Biochemist: The target is the ribosomal processing cysteine protease Prp from Aerococcus: MIQAKFKCKDGSFVSMTVLGHALSGEYGHDIVCAAVSTLTFSLVNNLERLTQVAPIVDLDPDGGYLYCEIPADLDESQARIAQILFKSCYYALKDDVSASQPDYLQVSLNK

The starting nanobody, numbered sequentially like the target, is: EVQLVESGGGLVQPGGSLRLSCAASGFTFSRYSMSWVRQAPGKGLEWVADISARRGKLYYVDSVKGRFTISRDNAKKSLYLQMNSLRAEDTAVYYCARGVMKIGGRLYFRHRGQGTLVTVSS

Structural biologist: Every complex here is a computed model, and every binding outcome is a prediction drawn from it, not a measurement.

Biochemist: Binder Arg55 forms salt bridges with target Asp58 and Asp60 and rests on Tyr65. Tell me if tryptophan in its place compromises binding.

Structural biologist: Yes, predicted binding is compromised. Tryptophan lies against Asp58, but probably cannot make up for the lost charge pairing.

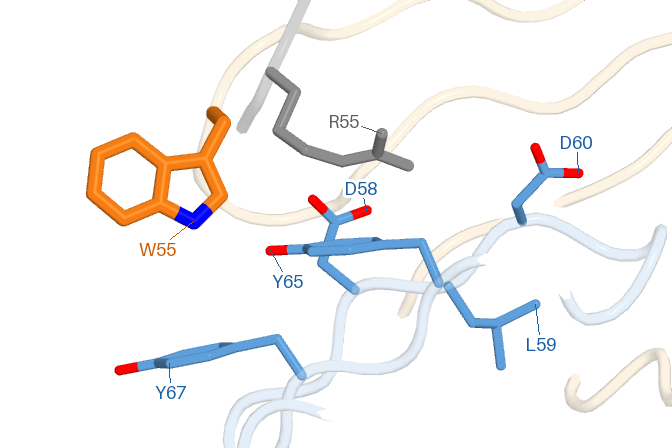
Tryptophan (orange) in place of binder Arg55 (gray), with target residues including Asp58, Asp60 and Tyr65 in blue. The close-ups each come from a single predicted structure, whose polar contacts are dashed; some don't hold up in repeat predictions, and the text doesn't count them.

Biochemist: Would tyrosine in place of binder Ile103, which contacts target Ser37, damage the interface?

Structural biologist: Yes, predicted binding suffers. Tyrosine keeps Ser37 and adds target Ala34, so the contacts don't explain the decline.

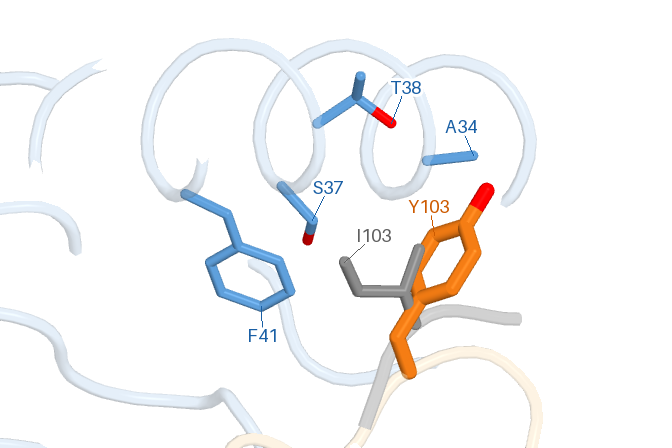
Tyrosine in place of Ile103, with target Ala34 and Ser37.

Biochemist: Binder Tyr32 touches target Ala54 and Val57 and hydrogen-bonds to Pro55's backbone. Give me a call on serine in its place: keep, cut, or indifferent?

Structural biologist: Indifferent; modeled binding is about flat, so the baseline stays. Serine makes no lasting contact, but gains elsewhere, including a salt bridge from binder Arg54 to target Asp58, may compensate.

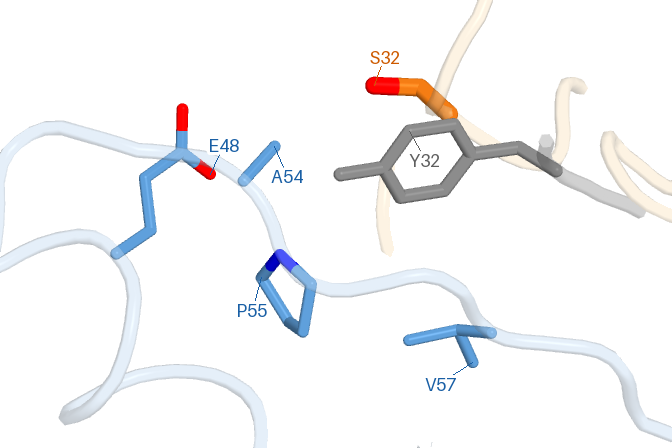
Serine in place of Tyr32, with target Ala54, Pro55 and Val57.

Biochemist: Tell me if binding suffers with methionine in place of binder Ser52, which grazes target Asp58, plus serine in place of the salt-bridging Arg55.

Structural biologist: Yes, predicted binding falls sharply, and no reliable pose emerges. Lost salt bridges and crowding at position 52 could both contribute.

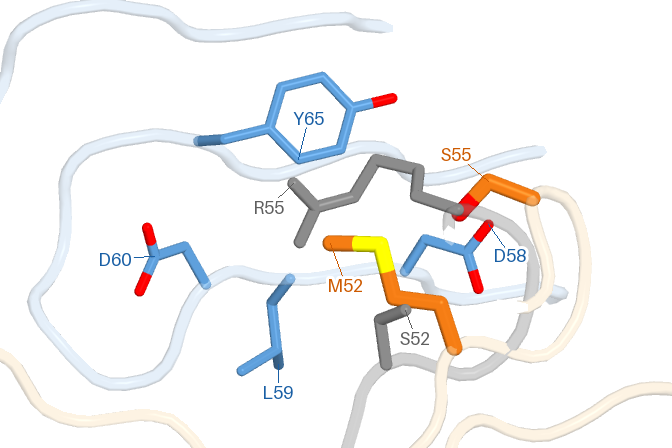
Methionine and serine in place of Ser52 and Arg55, with target Asp58 and Asp60.

Biochemist: Binder Arg31 contacts target Ile56 and pairs backbones with Val57; binder Gly104 brushes target Leu23. Would glutamine in place of each damage the interface?

Structural biologist: Yes, binding is expected to suffer. The pose is too uncertain to blame either mutation.

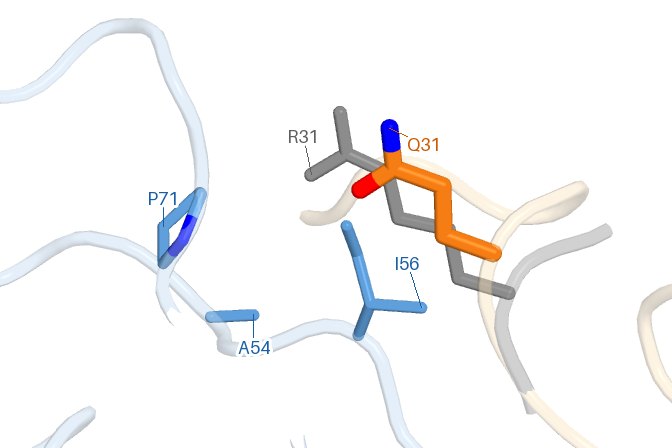
Glutamine in place of Arg31, with target Ala54 and Ile56.

Biochemist: Binder Lys102 pairs backbones with target Pro61 and touches Asp62. Your call on histidine in its place, with leucine in place of Arg31?

Structural biologist: Cut; predicted binding worsens. This design has no trustworthy pose either, so the cause stays open.

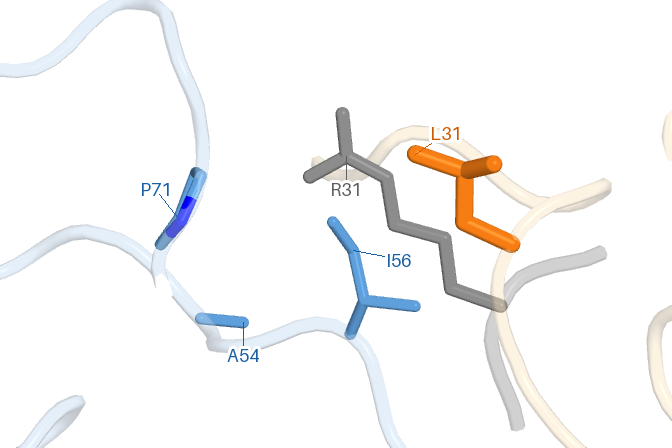
Leucine in place of Arg31, with target Ala54 and Ile56.

Biochemist: Take aspartate in place of binder Thr28, which has no stable contact, and tryptophan in place of Tyr32, beside target Ala54, Pro55 and Val57. Tell me if that compromises binding.

Structural biologist: It doesn't; it strengthens predicted binding, and both mutations enter the baseline. Trp32 keeps the hydrogen bond and adds packing against target Val44 and Pro55, while Asp28 stays unengaged. The larger ring plausibly covers this hydrophobic patch better, though neither mutation is tested alone.

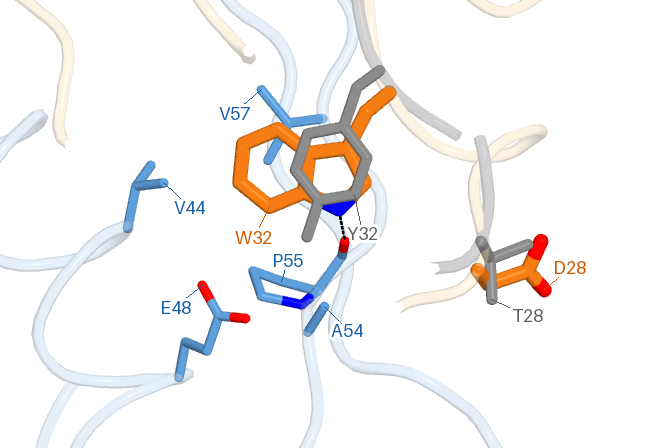
Aspartate and tryptophan in place of Thr28 and Tyr32, with target Val44, Pro55 and Val57.

Biochemist: Would glycine in place of binder Lys102, backbone-bonded to target Pro61, damage the interface?

Structural biologist: Yes, modeled binding suffers. That bond survives, but binder Met101 loses target Leu59 and Gly63. Glycine may make the loop too flexible.

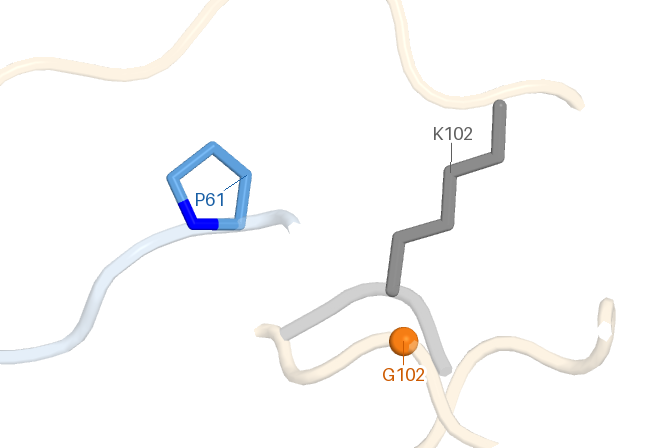
Glycine in place of Lys102, with target Pro61.

Biochemist: Phenylalanine in place of binder Tyr108, which leans on target Phe41: keep, cut, or indifferent?

Structural biologist: Cut; predicted binding worsens. The ring still meets Phe41, but binder Met101 loses contacts and Ile103 switches partners, so the hydroxyl may help position the loop.

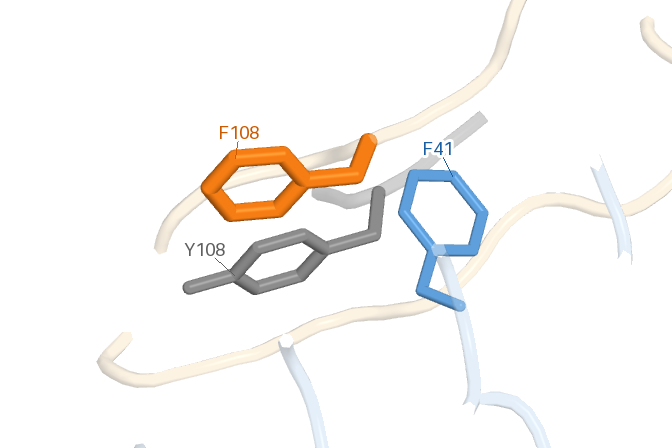
Phenylalanine in place of Tyr108, with target Phe41.

Biochemist: Binder Met101 nestles among target His21, Phe41, Leu59, Gly63 and Leu66; binder Ser30 has no consistent partner. Tell me if isoleucine in place of Met101 with aspartate in place of Ser30 compromises binding.

Structural biologist: Yes, computed binding is compromised. Ile101 retains only Phe41 and Gly63, and Asp30 finds no partner. The branched side chain probably reaches less far, but either mutation could be responsible.

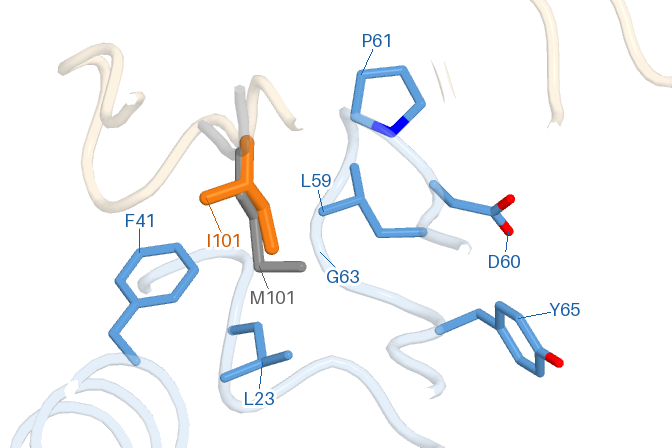
Isoleucine in place of Met101, with target Phe41, Leu59 and Gly63.

Biochemist: Binder Ser52 skims target Asp58, and binder Ile103 now contacts target Leu23 and Phe41. Would valine in place of Ser52 with leucine in place of Ile103 damage the interface?

Structural biologist: Yes, predicted binding suffers badly. Without a dependable pose, the contacts offer no explanation.

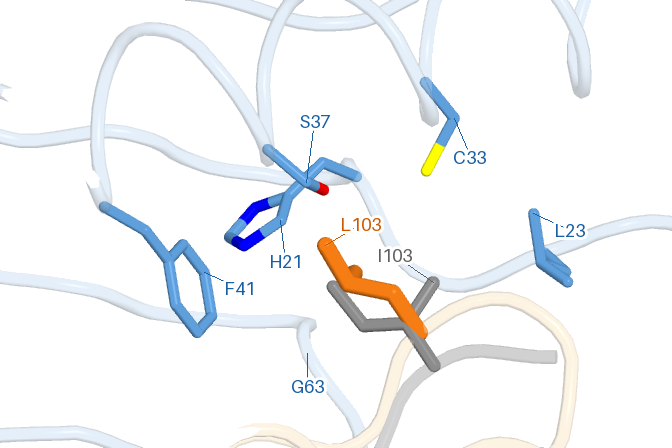
Leucine in place of Ile103, overlaid on the earlier design's pose, with target Leu23 and Phe41.

Biochemist: Binder Trp32 covers the target's hydrophobic patch, and binder Arg55 bridges target Asp58 and Asp60. Your call on isoleucine in place of Trp32 with phenylalanine in place of Arg55?

Structural biologist: Cut; modeled binding worsens. Ile32 only grazes target Ala54, and Phe55 meets target Asp58 and Tyr67 without salt bridges. Binder Arg31 and Ser33 also lose hydrogen bonds, suggesting a looser hold on the target's strand.

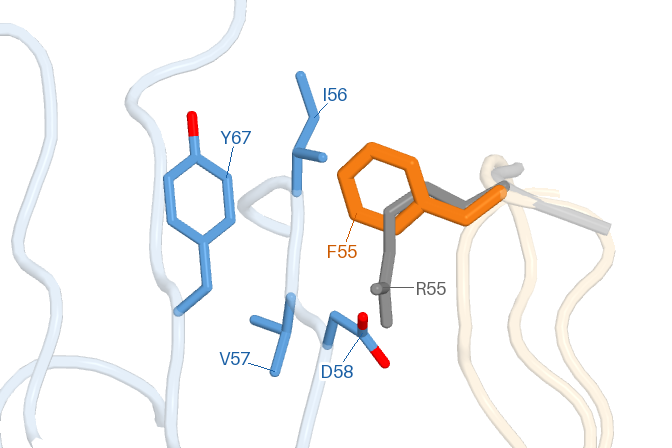
Phenylalanine in place of Arg55, the old binder overlaid on the new pose, with target Asp58 and Tyr67.

Biochemist: Tell me if binding suffers with asparagine in place of binder Ser52, at the edge of target Asp58, plus isoleucine in place of the well-packed binder Met101.

Structural biologist: No, predicted binding is about the same, and the baseline stays. Ile101 again loses contacts, but Asn52 presses against Asp58 and hydrogen-bonds to target Leu59's backbone, possibly offsetting that.

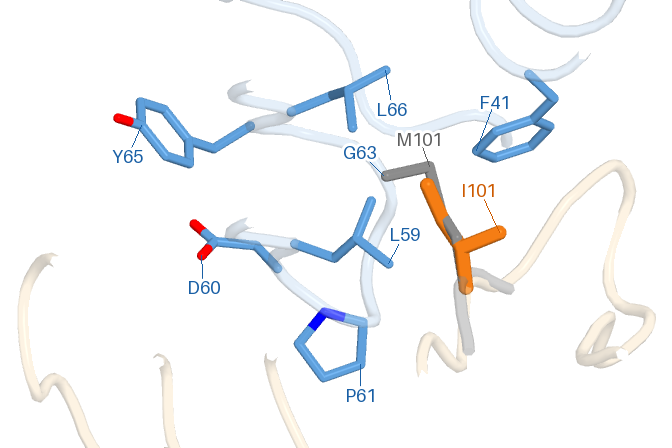
Isoleucine in place of Met101, with target Phe41, Gly63 and Leu66.

Biochemist: Would serine alone in place of binder Arg55, the partner of target Asp58 and Asp60, damage the interface?

Structural biologist: Yes, binding is expected to suffer. Serine holds no contact, presumably lacking both reach and charge. The steeper fall alongside Met52 suggests methionine added harm, though the baselines differ.

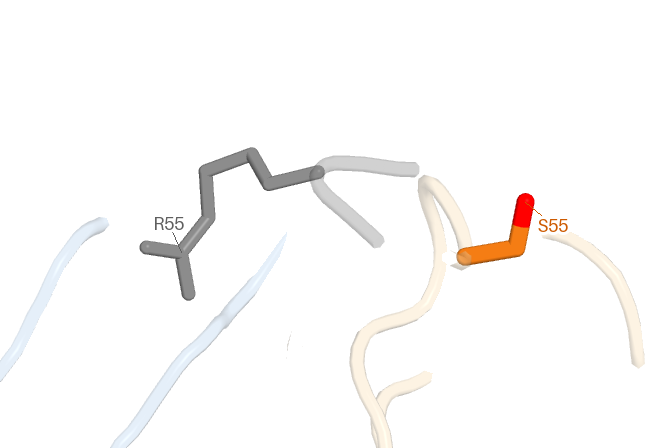
Serine in place of Arg55, the old binder overlaid on the new pose, with no target residue near enough to draw.

Biochemist: Binder Phe29 has no regular contact, and Gly104 scarcely reaches target Leu23. Leucine in place of each: keep, cut, or indifferent?

Structural biologist: Keep; predicted binding improves, making this the baseline. Leu104 lies against target Asp30 and Cys33, while Leu29 remains unengaged. The added packing may explain it, although Leu29 could act indirectly.

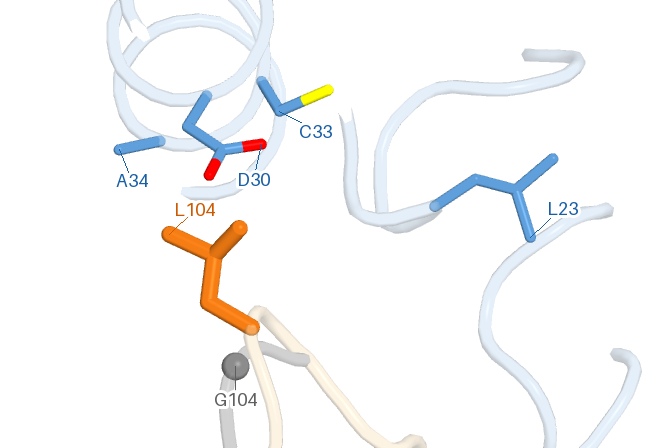
Leucine in place of Gly104, with target Asp30 and Cys33.

Biochemist: Binder Ile103 now only brushes target Ala22 and Ser37. Tell me if histidine in its place compromises binding.

Structural biologist: It doesn't; it strengthens modeled binding and joins the baseline. His103 settles against target Ser37 and Thr38. A compact polar ring may suit these hydroxyl-bearing helix residues better than isoleucine or the bulkier tyrosine, though tyrosine was tried on another baseline.

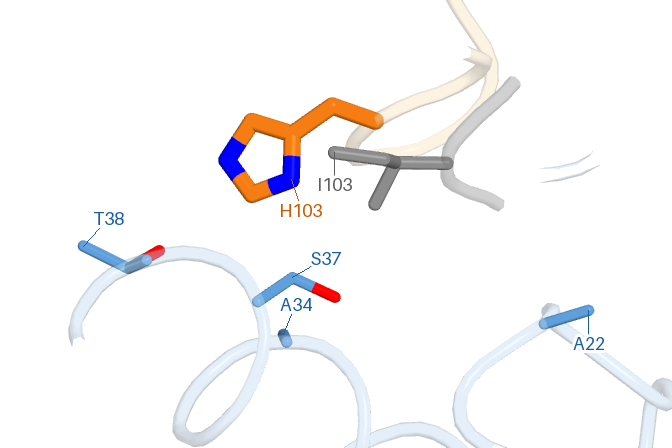
Histidine in place of Ile103, with target Ser37 and Thr38.

Biochemist: Binder Arg31 now also forms a salt bridge with target Asp73 and hydrogen-bonds to Ala54's backbone; binder Val100 skims target Leu59 and Pro61. Would tyrosine in place of Arg31 with serine in place of Val100 damage the interface?

Structural biologist: Yes, predicted binding suffers. Tyr31 keeps target Ile56 and Val57 but loses both newer interactions, a plausible cause. Ser100 makes the same faint contacts as valine, yet could contribute.

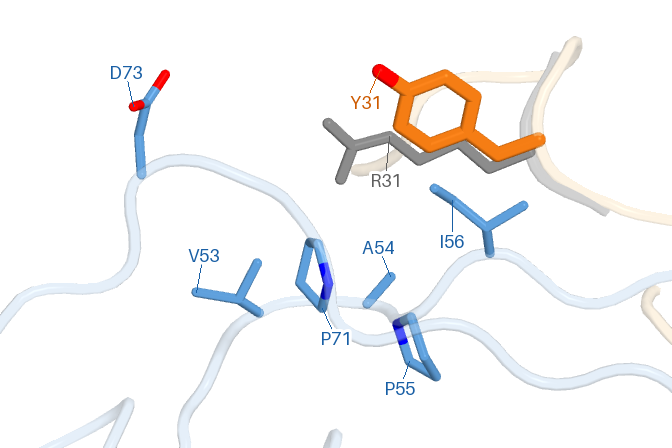
Tyrosine in place of Arg31, with target Ala54, Ile56 and Asp73.

Biochemist: Binder Arg110 touches target Asn45 and sits near the similarly charged Arg49. Give me a call on aspartate in place of Arg110.

Structural biologist: Cut; computed binding worsens greatly. Aspartate loses Asn45 and lies near target Glu48, which probably repels it. Binder Tyr108 also leaves target Phe41.

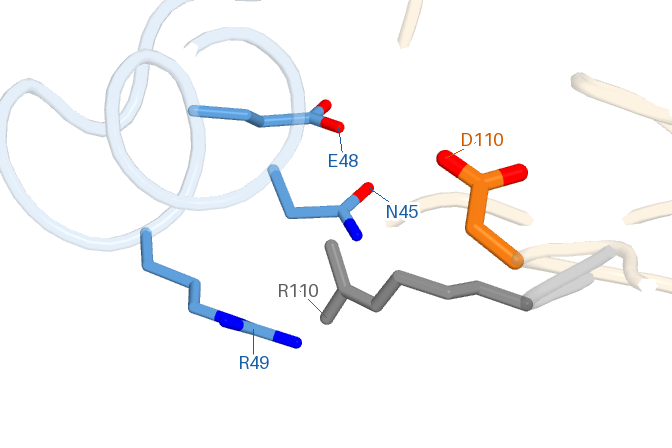
Aspartate in place of Arg110, with target Asn45, Glu48 and Arg49.

Biochemist: Which design comes out best overall?

Structural biologist: The one carrying Asp28, Leu29, Trp32, His103 and Leu104, predicted to bind far better than the start, with a confidently modeled interface: EVQLVESGGGLVQPGGSLRLSCAASGFDLSRWSMSWVRQAPGKGLEWVADISARRGKLYYVDSVKGRFTISRDNAKKSLYLQMNSLRAEDTAVYYCARGVMKHLGRLYFRHRGQGTLVTVSS

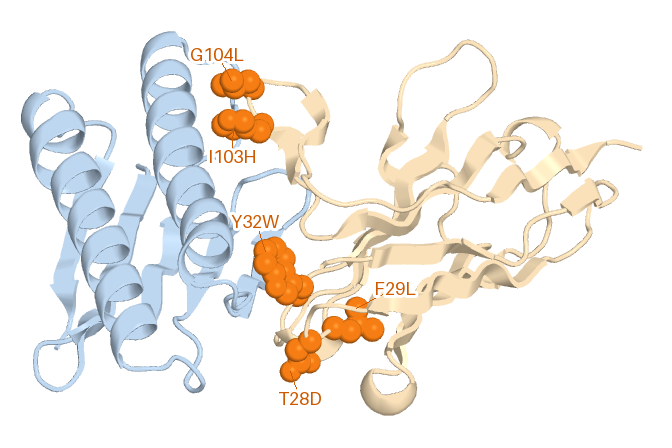
The final complex, with the target pale blue, the binder pale orange and the changed side chains as orange spheres.

Biochemist: So what does this target want from a binder?

Structural biologist: Along the target's strand from Ile56 to Asp60, the predictions favor backbone hydrogen bonds from binder Arg31 and Ser33, and long, positive side chains. Binder Arg55 pairs with target Asp58 and Asp60, while binder Arg31, Arg54 and Arg98 meet target Asp73, Glu69 and Glu48, respectively.

Against the target's helical face, they favor a compact polar ring at binder position 103 and tyrosine at 108, which in the final design hydrogen-bonds to target Asn45. They also lean toward a large aromatic at 32, flexible methionine at 101 and leucine at 104, though that evidence comes from paired mutations.

They argue against removing the charge at binder position 55, and against glycine at 102, tyrosine at 103, phenylalanine at 108 and especially aspartate at 110. Hydrophobic replacements at 52 are suspect too, though seen only alongside other mutations.